# Mutating a nanobody against cytochrome c'

The target is cytochrome c' from Magnetospirillum molischianum.

Target sequence: QQSKPEDLLKLRQGLMQTLKSQWVPIAGFAAGKADLPADAAQRAENMAMVAKLAPIGWAKGTEALPNGETKPEAFGSKSAEFLEGWKALATESTKLAAAAKAGPDALKAQAAATGKVCKACHEEFKQD

Starting nanobody, numbered sequentially rather than by an antibody scheme: EVQLLESGGGEVQPGGSLRLSCAASGFTVSSSWMSWYRQAPGKQREWVSTIFMGIFISYAESVKGRFTISRDNAKNTLYLQMSSLRAEDTAVYYCAKDKSRDSLWDVEPEEYWGQGTLVTVKP

In silico complex, binder last:
Amino acid sequence: QQSKPEDLLKLRQGLMQTLKSQWVPIAGFAAGKADLPADAAQRAENMAMVAKLAPIGWAKGTEALPNGETKPEAFGSKSAEFLEGWKALATESTKLAAAAKAGPDALKAQAAATGKVCKACHEEFKQD
Amino acid sequence: EVQLLESGGGEVQPGGSLRLSCAASGFTVSSSWMSWYRQAPGKQREWVSTIFMGIFISYAESVKGRFTISRDNAKNTLYLQMSSLRAEDTAVYYCAKDKSRDSLWDVEPEEYWGQGTLVTVKP
Repeated sequence: QQSKPEDLLKLRQGLMQTLKSQWVPIAGFAAGKADLPADAAQRAENMAMVAKLAPIGWAKGTEALPNGETKPEAFGSKSAEFLEGWKALATESTKLAAAAKAGPDALKAQAAATGKVCKACHEEFKQD
Repeated sequence: EVQLLESGGGEVQPGGSLRLSCAASGFTVSSSWMSWYRQAPGKQREWVSTIFMGIFISYAESVKGRFTISRDNAKNTLYLQMSSLRAEDTAVYYCAKDKSRDSLWDVEPEEYWGQGTLVTVKP
């Protein structure tokens, strides 16, 4: 079974949009811009699951997708670092779920750590 | 350079309404975390409401159901519609923008603030 290029791009975009949708209320709380989400732990668990699935959107040999926003190094010279970035996000999102259960101060602190992983990957591997 | 200018404050009777505006330049309101804060005399600044793109709106419990945050993308302007105003809403109101262009992931404090506009609800 082979995915068409446009379907693979949609998969990448869908994974990122799903991740954003889970993260935004937690980020708002941690930044003092929202109340604590009642479902913060579930959202963090969803983030961990998405991070574990994400490599399917960036399979080897797909670096030349039309309209792709991922730097070529993610598929070549830095492919191991790119994969480790997703693994790090899965790890930090699992900690985020535990922190959400522990209380609002723990959640705020872990959100800062989890956000740094997201930011680092974006800065290193996202074109545009 | 980022600039924020609030307007629309004034005196109002209890139960009245006001609409605050925040004219923004140097960045795009529609793609930024935009917030309203307020500060009553002798008190710390407190968060009121936040809007992010078309996907996130939040309010402090004390204003929920009475205040509505919105924006006009063509005018690059943020709004706060206030209704059912009470004496405890008397404050200088500030609009604020987050620090960085990757603010979705960054949970750092607000960096850019307007000069503020005074809202006085008469006793």

Every structure and binding effect described here is computed, and none has been measured.

## The CDR3 tip

Trial 1 makes W105S in the nanobody's CDR3, and it underperforms the starting design in silico. The tryptophan lies against target L19, K20, W23, C118 and K119, spanning two helical stretches. With serine, the nanobody can no longer be placed reliably. A small hydroxyl side chain probably cannot cover that surface, and W105 stays.

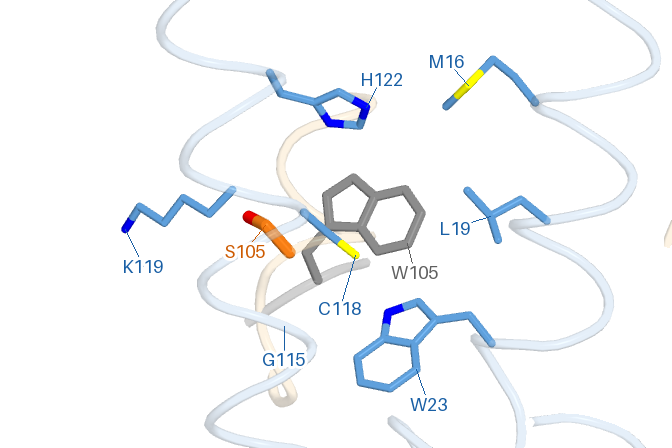
W105S, with the old side chain in gray, the new one in orange and target residues including L19, W23, C118 and K119 in blue. Throughout, dashed lines are the polar contacts of just the one model drawn; only those that persist from model to model count as bonds in the text.

In trial 2, L104P/W105F is predicted to bind more tightly and becomes the best design so far. Proline gives up the leucine's packing against target K20, W23 and V24 but keeps the backbone hydrogen bond to W23. The phenylalanine holds on to target C118 and K119, leaves L19, K20 and W23, and reaches H122. Proline may help by stiffening the loop, though the two mutations cannot be judged separately here.

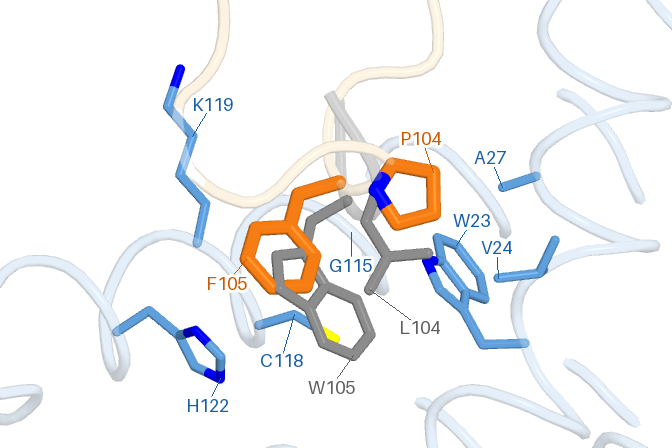
L104P/W105F beside target W23, V24, C118, K119 and H122.

## CDR2 and CDR3 around target K20 and V24

Trial 3 adds G54D in CDR2, for a predicted loss. Neither residue makes a lasting contact with the target. Elsewhere, binder R101 gains a salt bridge to target E123, binder D106 comes close to that same negative charge, and binder E111 loses its bridge to target K33. No local contact explains the result; the loop may need glycine's backbone freedom.

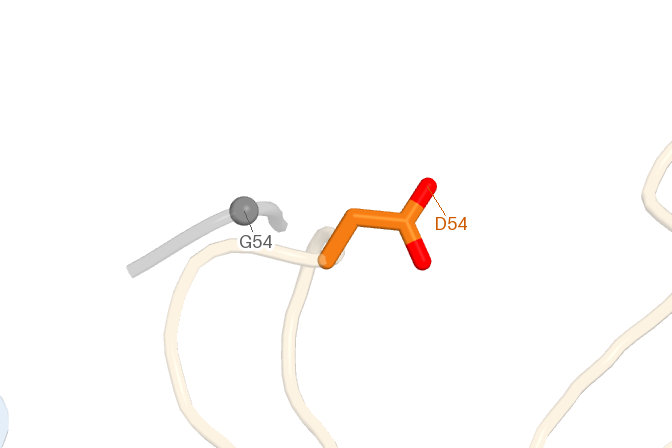
G54D, with no target residue near enough to be drawn.

Trial 4, F52Y/F105W, brings a large predicted loss. In the best design so far, binder F52 rests on target K20 and V24, and binder F105 on target C118, K119 and H122. The mutant has no dependable pose to compare. The added hydroxyl may be hard to bury, or the larger ring hard to fit, and both mutations are dropped.

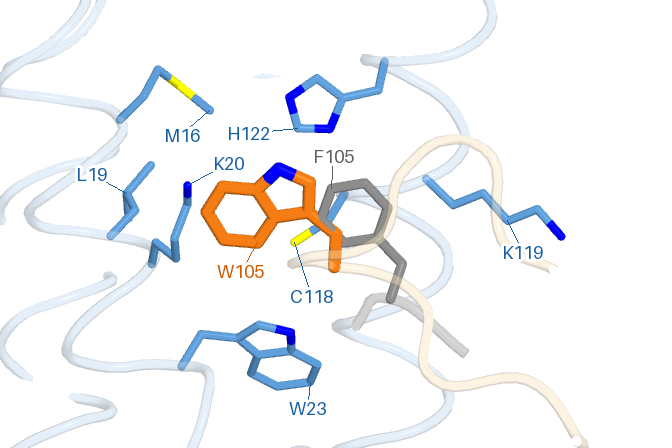
The F105W mutation among target M16, L19, K20, W23 and H122.

With G54D/I55L, trial 5 is predicted to bind more weakly. Binder D54 again finds no steady partner, while leucine at 55 keeps target K20 but trades V24 for S21. Exchanging a hydrophobic neighbour for a polar one could cost something, but G54D already underperforms alone, so the leucine need not be responsible.

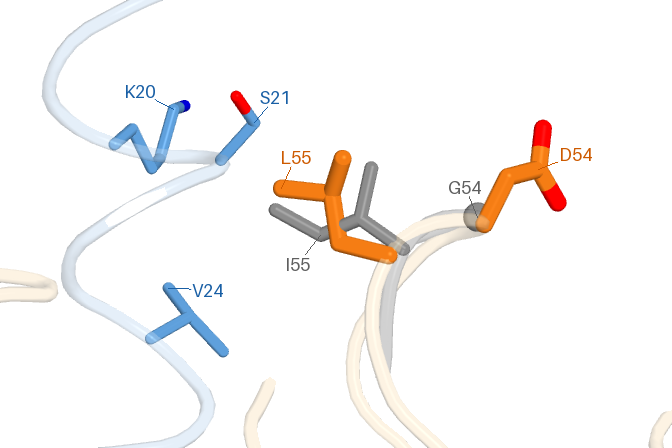
G54D/I55L near target K20, S21 and V24.

Trial 6 introduces S31T/M53E, which outperforms the best design so far in silico, and both mutations are carried forward. Position 31, in CDR1, has no steady contact before or after. At 53, a methionine that only grazes target K20 gives way to a glutamate that forms a salt bridge with it. Binder V107 also gains target A31 and K33, and binder E110 replaces E111 as the partner of K33. The new charge pair at K20 is a plausible explanation, although M53E is not tested alone.

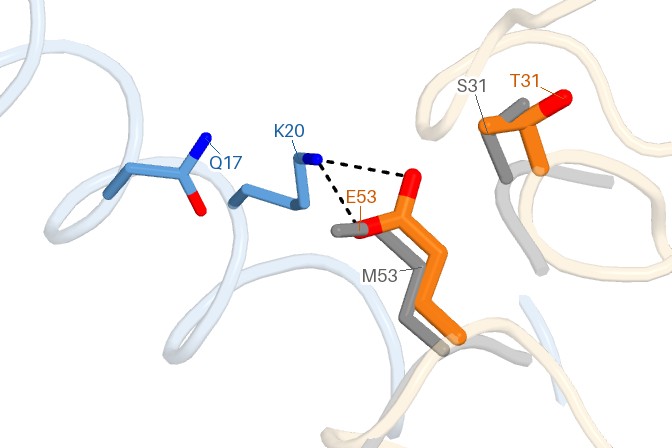
S31T/M53E with target Q17 and K20.

Trial 7, F56M/F105Q, leaves predicted binding about the same and is not kept. Methionine at 56 retains target V24 and G28 but loses P25 and A34. Glutamine at 105 gives up target M16, W23 and H122, lies against C118 and K119, and makes a main-chain hydrogen bond to K116. Binder R101 meanwhile reaches target Q127 and D128, so new polar contacts may make up for the lost aromatic packing.

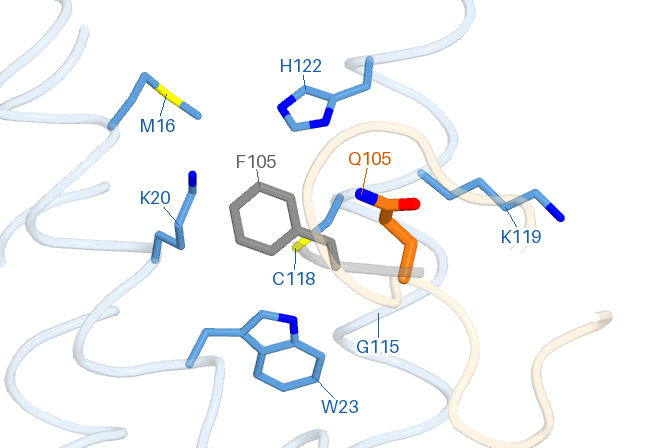
The F105Q mutation with target M16, W23, C118, K119 and H122.

V29I/I55E, in trial 8, makes little difference in silico, and the best design so far stands. Binder position 29 has no lasting target contact with either side chain. Glutamate at 55 loses the isoleucine's contacts with target K20 and V24, while binder T50 gains a hydrogen bond to the backbone of target K33. Hydrophobic packing from position 55 thus appears dispensable.

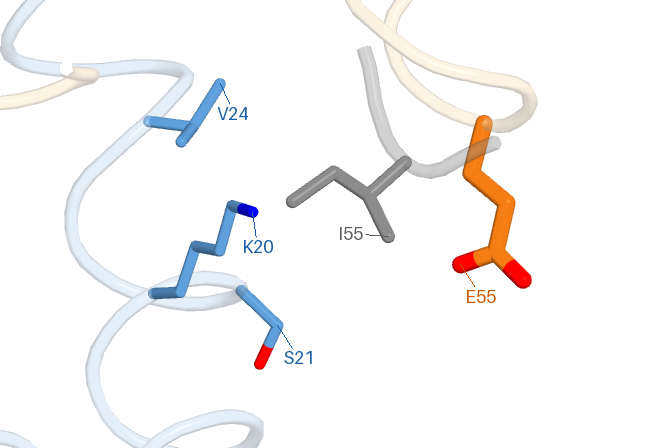
The I55E mutation near target K20, S21 and V24.

## From the target's helices to its K33 loop

Trial 9 makes T50Q/F52I and is predicted to bind far more weakly. Beforehand, binder T50 sits against target K33 and binder F52 against target V24; afterwards, no convincing complex emerges. A longer polar side chain at 50 might crowd the target's loop, and a branched one at 52 might stand in poorly for a flat ring. Either could account for the result.

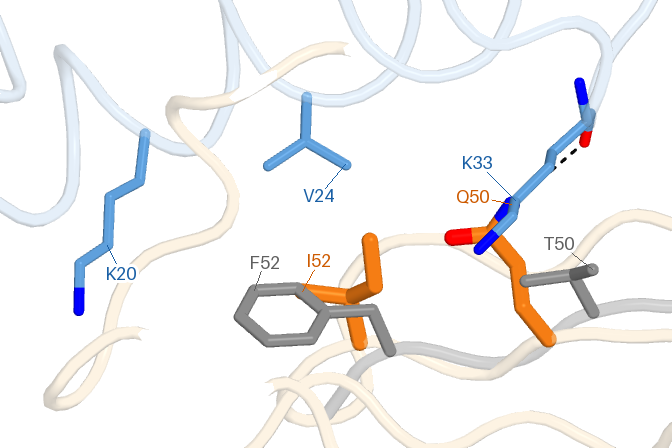
T50Q/F52I facing target K20, V24 and K33.

In trial 10, E53P/F105W performs about as well in silico as the best design so far and is set aside. Proline at 53 removes the salt bridge to target K20. Tryptophan at 105 keeps the phenylalanine's contacts with target M16, W23, C118 and H122, adds K20, and hydrogen bonds to H122. A cost at one site may be cancelling a benefit at the other.

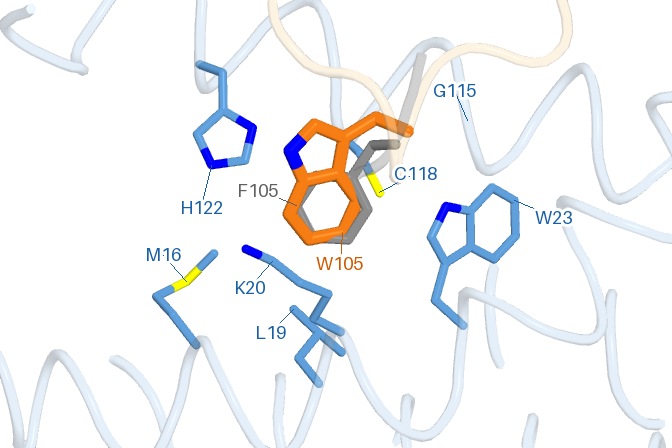
The F105W mutation against target M16, K20, W23, C118 and H122.

Trial 11 pairs I55E/S58D for a predicted gain, giving a new best design so far. Binder E55 again lets go of target K20 and V24. Aspartate at 58 stays against target A34, but its hydrogen bond goes to the backbone of D35, where the serine's went to that of K33. Binder W47 and T50 now both hydrogen bond to the K33 backbone. This network may outweigh having binder D58 near the like charge of target D35. The level result of trial 8 points toward S58D, without isolating it.

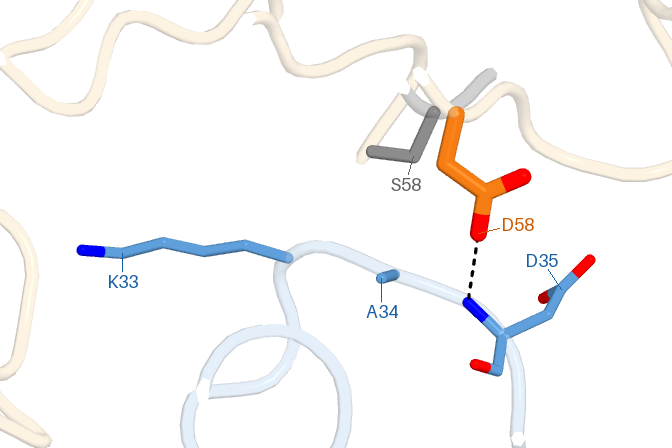
The S58D mutation beside target K33, A34 and D35.

F52V/F56W underperforms in silico in trial 12. Valine at 52 still touches target V24 but no longer reaches K20, and tryptophan at 56 meets only the V24, P25 and A34 that phenylalanine already covers. Binder W33 also comes off target V24, and binder T50 stops packing against target K33. Redistributing bulk in this way seems to disturb the neighbours, and both phenylalanines stay.

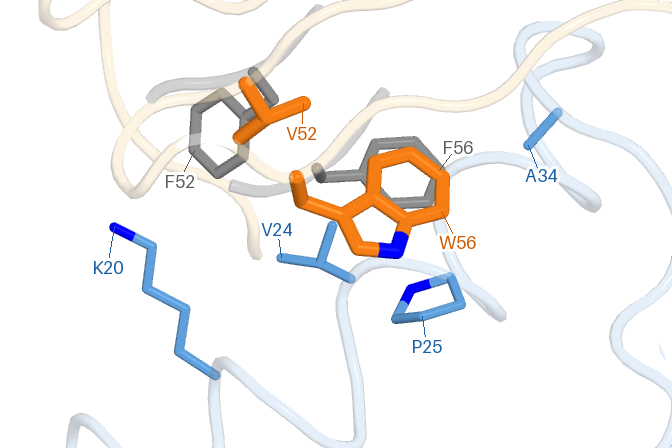
F52V/F56W over target K20, V24, P25 and A34.

## CDR3 and the surface around target W23

Trial 13 combines F56E/S103W, and the result is a predicted loss. Serine at 103 has no regular contact, whereas tryptophan there spreads over target M16, L19, K20, W23 and H122. Glutamate at 56, however, only brushes target V24, P25 and R43, where phenylalanine lay on V24, P25 and A34. Putting a charge on that nonpolar patch may cost more than the new ring returns. Neither mutation is retained.

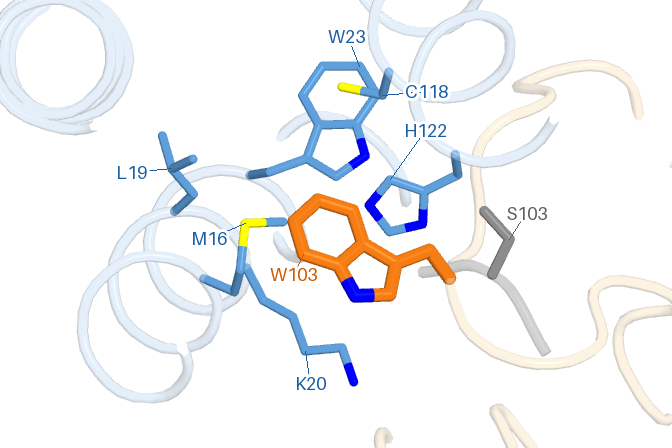
The S103W mutation with target M16, L19, K20, W23 and H122.

Trial 14 makes F105W alone, is predicted to bind more tightly, and is carried forward. The phenylalanine touches target W23, C118 and H122. The larger indole keeps these, extends to M16, L19 and K20, and hydrogen bonds to H122, which a phenyl ring has no polar group to do. This isolated comparison suggests that F52Y is the liability in trial 4 and that E53P offsets the tryptophan in trial 10, although the backgrounds differ.

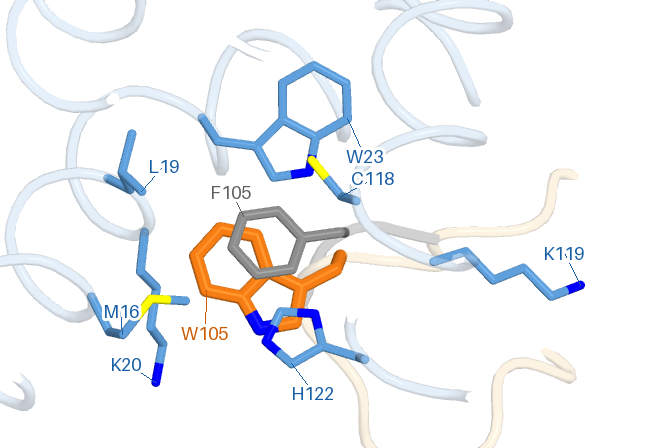
F105W surrounded by target M16, L19, K20, W23, C118 and H122.

In trial 15, P104M/V107M underperforms by a wide margin in silico. Binder P104 lies against target K20 and makes a backbone hydrogen bond to W23, while binder V107 rests on target A27. With the two methionines, the pose is too uncertain to read contacts from. Long, flexible side chains may unsettle a loop shaped by compact ones.

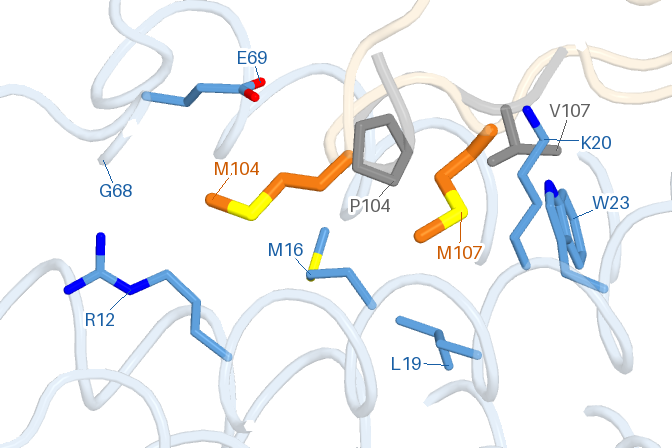
P104M/V107M, with the old binder laid onto the new pose, near target R12, M16, W23, G68 and E69.

Trial 16 makes P104Q, a predicted loss. Glutamine still touches target K20, but the backbone hydrogen bond to target W23 passes from binder position 104 to W105. Binder E108 loses its links to target K33 and K119, and binder K64 its salt bridge to target D35. Such scattered changes fit the idea that proline holds CDR3 in a favourable shape.

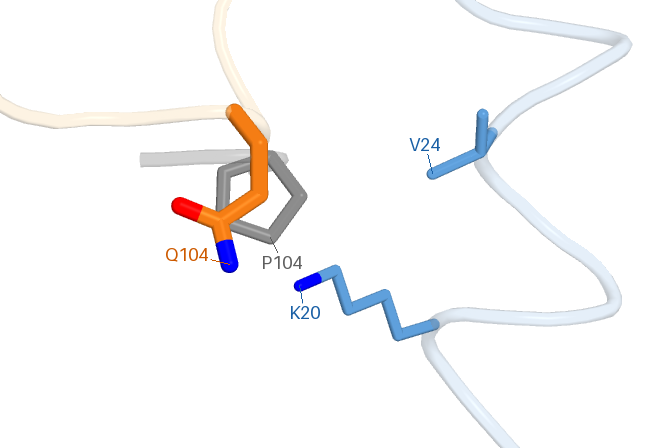
P104Q next to target K20 and V24.

## The whole interface

The best design overall comes from trial 14. It carries S31T/M53E/I55E/S58D/L104P, with position 105 back at its original tryptophan. It is predicted to bind far more tightly than the starting nanobody, with moderate confidence in the modelled interface.

Final sequence: EVQLLESGGGEVQPGGSLRLSCAASGFTVSTSWMSWYRQAPGKQREWVSTIFEGEFIDYAESVKGRFTISRDNAKNTLYLQMSSLRAEDTAVYYCAKDKSRDSPWDVEPEEYWGQGTLVTVKP

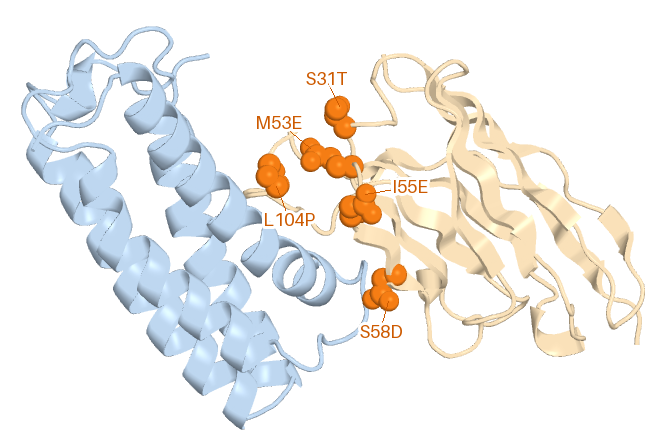
The final complex, with the target in pale blue, the binder in pale orange and side chains that differ from the start as orange spheres.

On the target's helices, the predictions favor tryptophan at binder position 105, covering the surface around target W23, C118 and H122, with proline before it at 104. They also favor keeping binder W33, F52 and F56 as an aromatic cluster on target V24. Around this core they lean toward polar partners: binder E53 for target K20, and hydrogen bonds from binder W47, T50 and D58 to the backbone of the target's K33–D35 loop. Binder position 55 need not be hydrophobic.

The predictions disfavor serine at binder position 105, aspartate at 54 and glutamine at 104, each tested alone. Every replacement of binder F52 also underperforms in silico, as do the designs carrying F56E or P104M/V107M, but those warnings rest on paired mutations.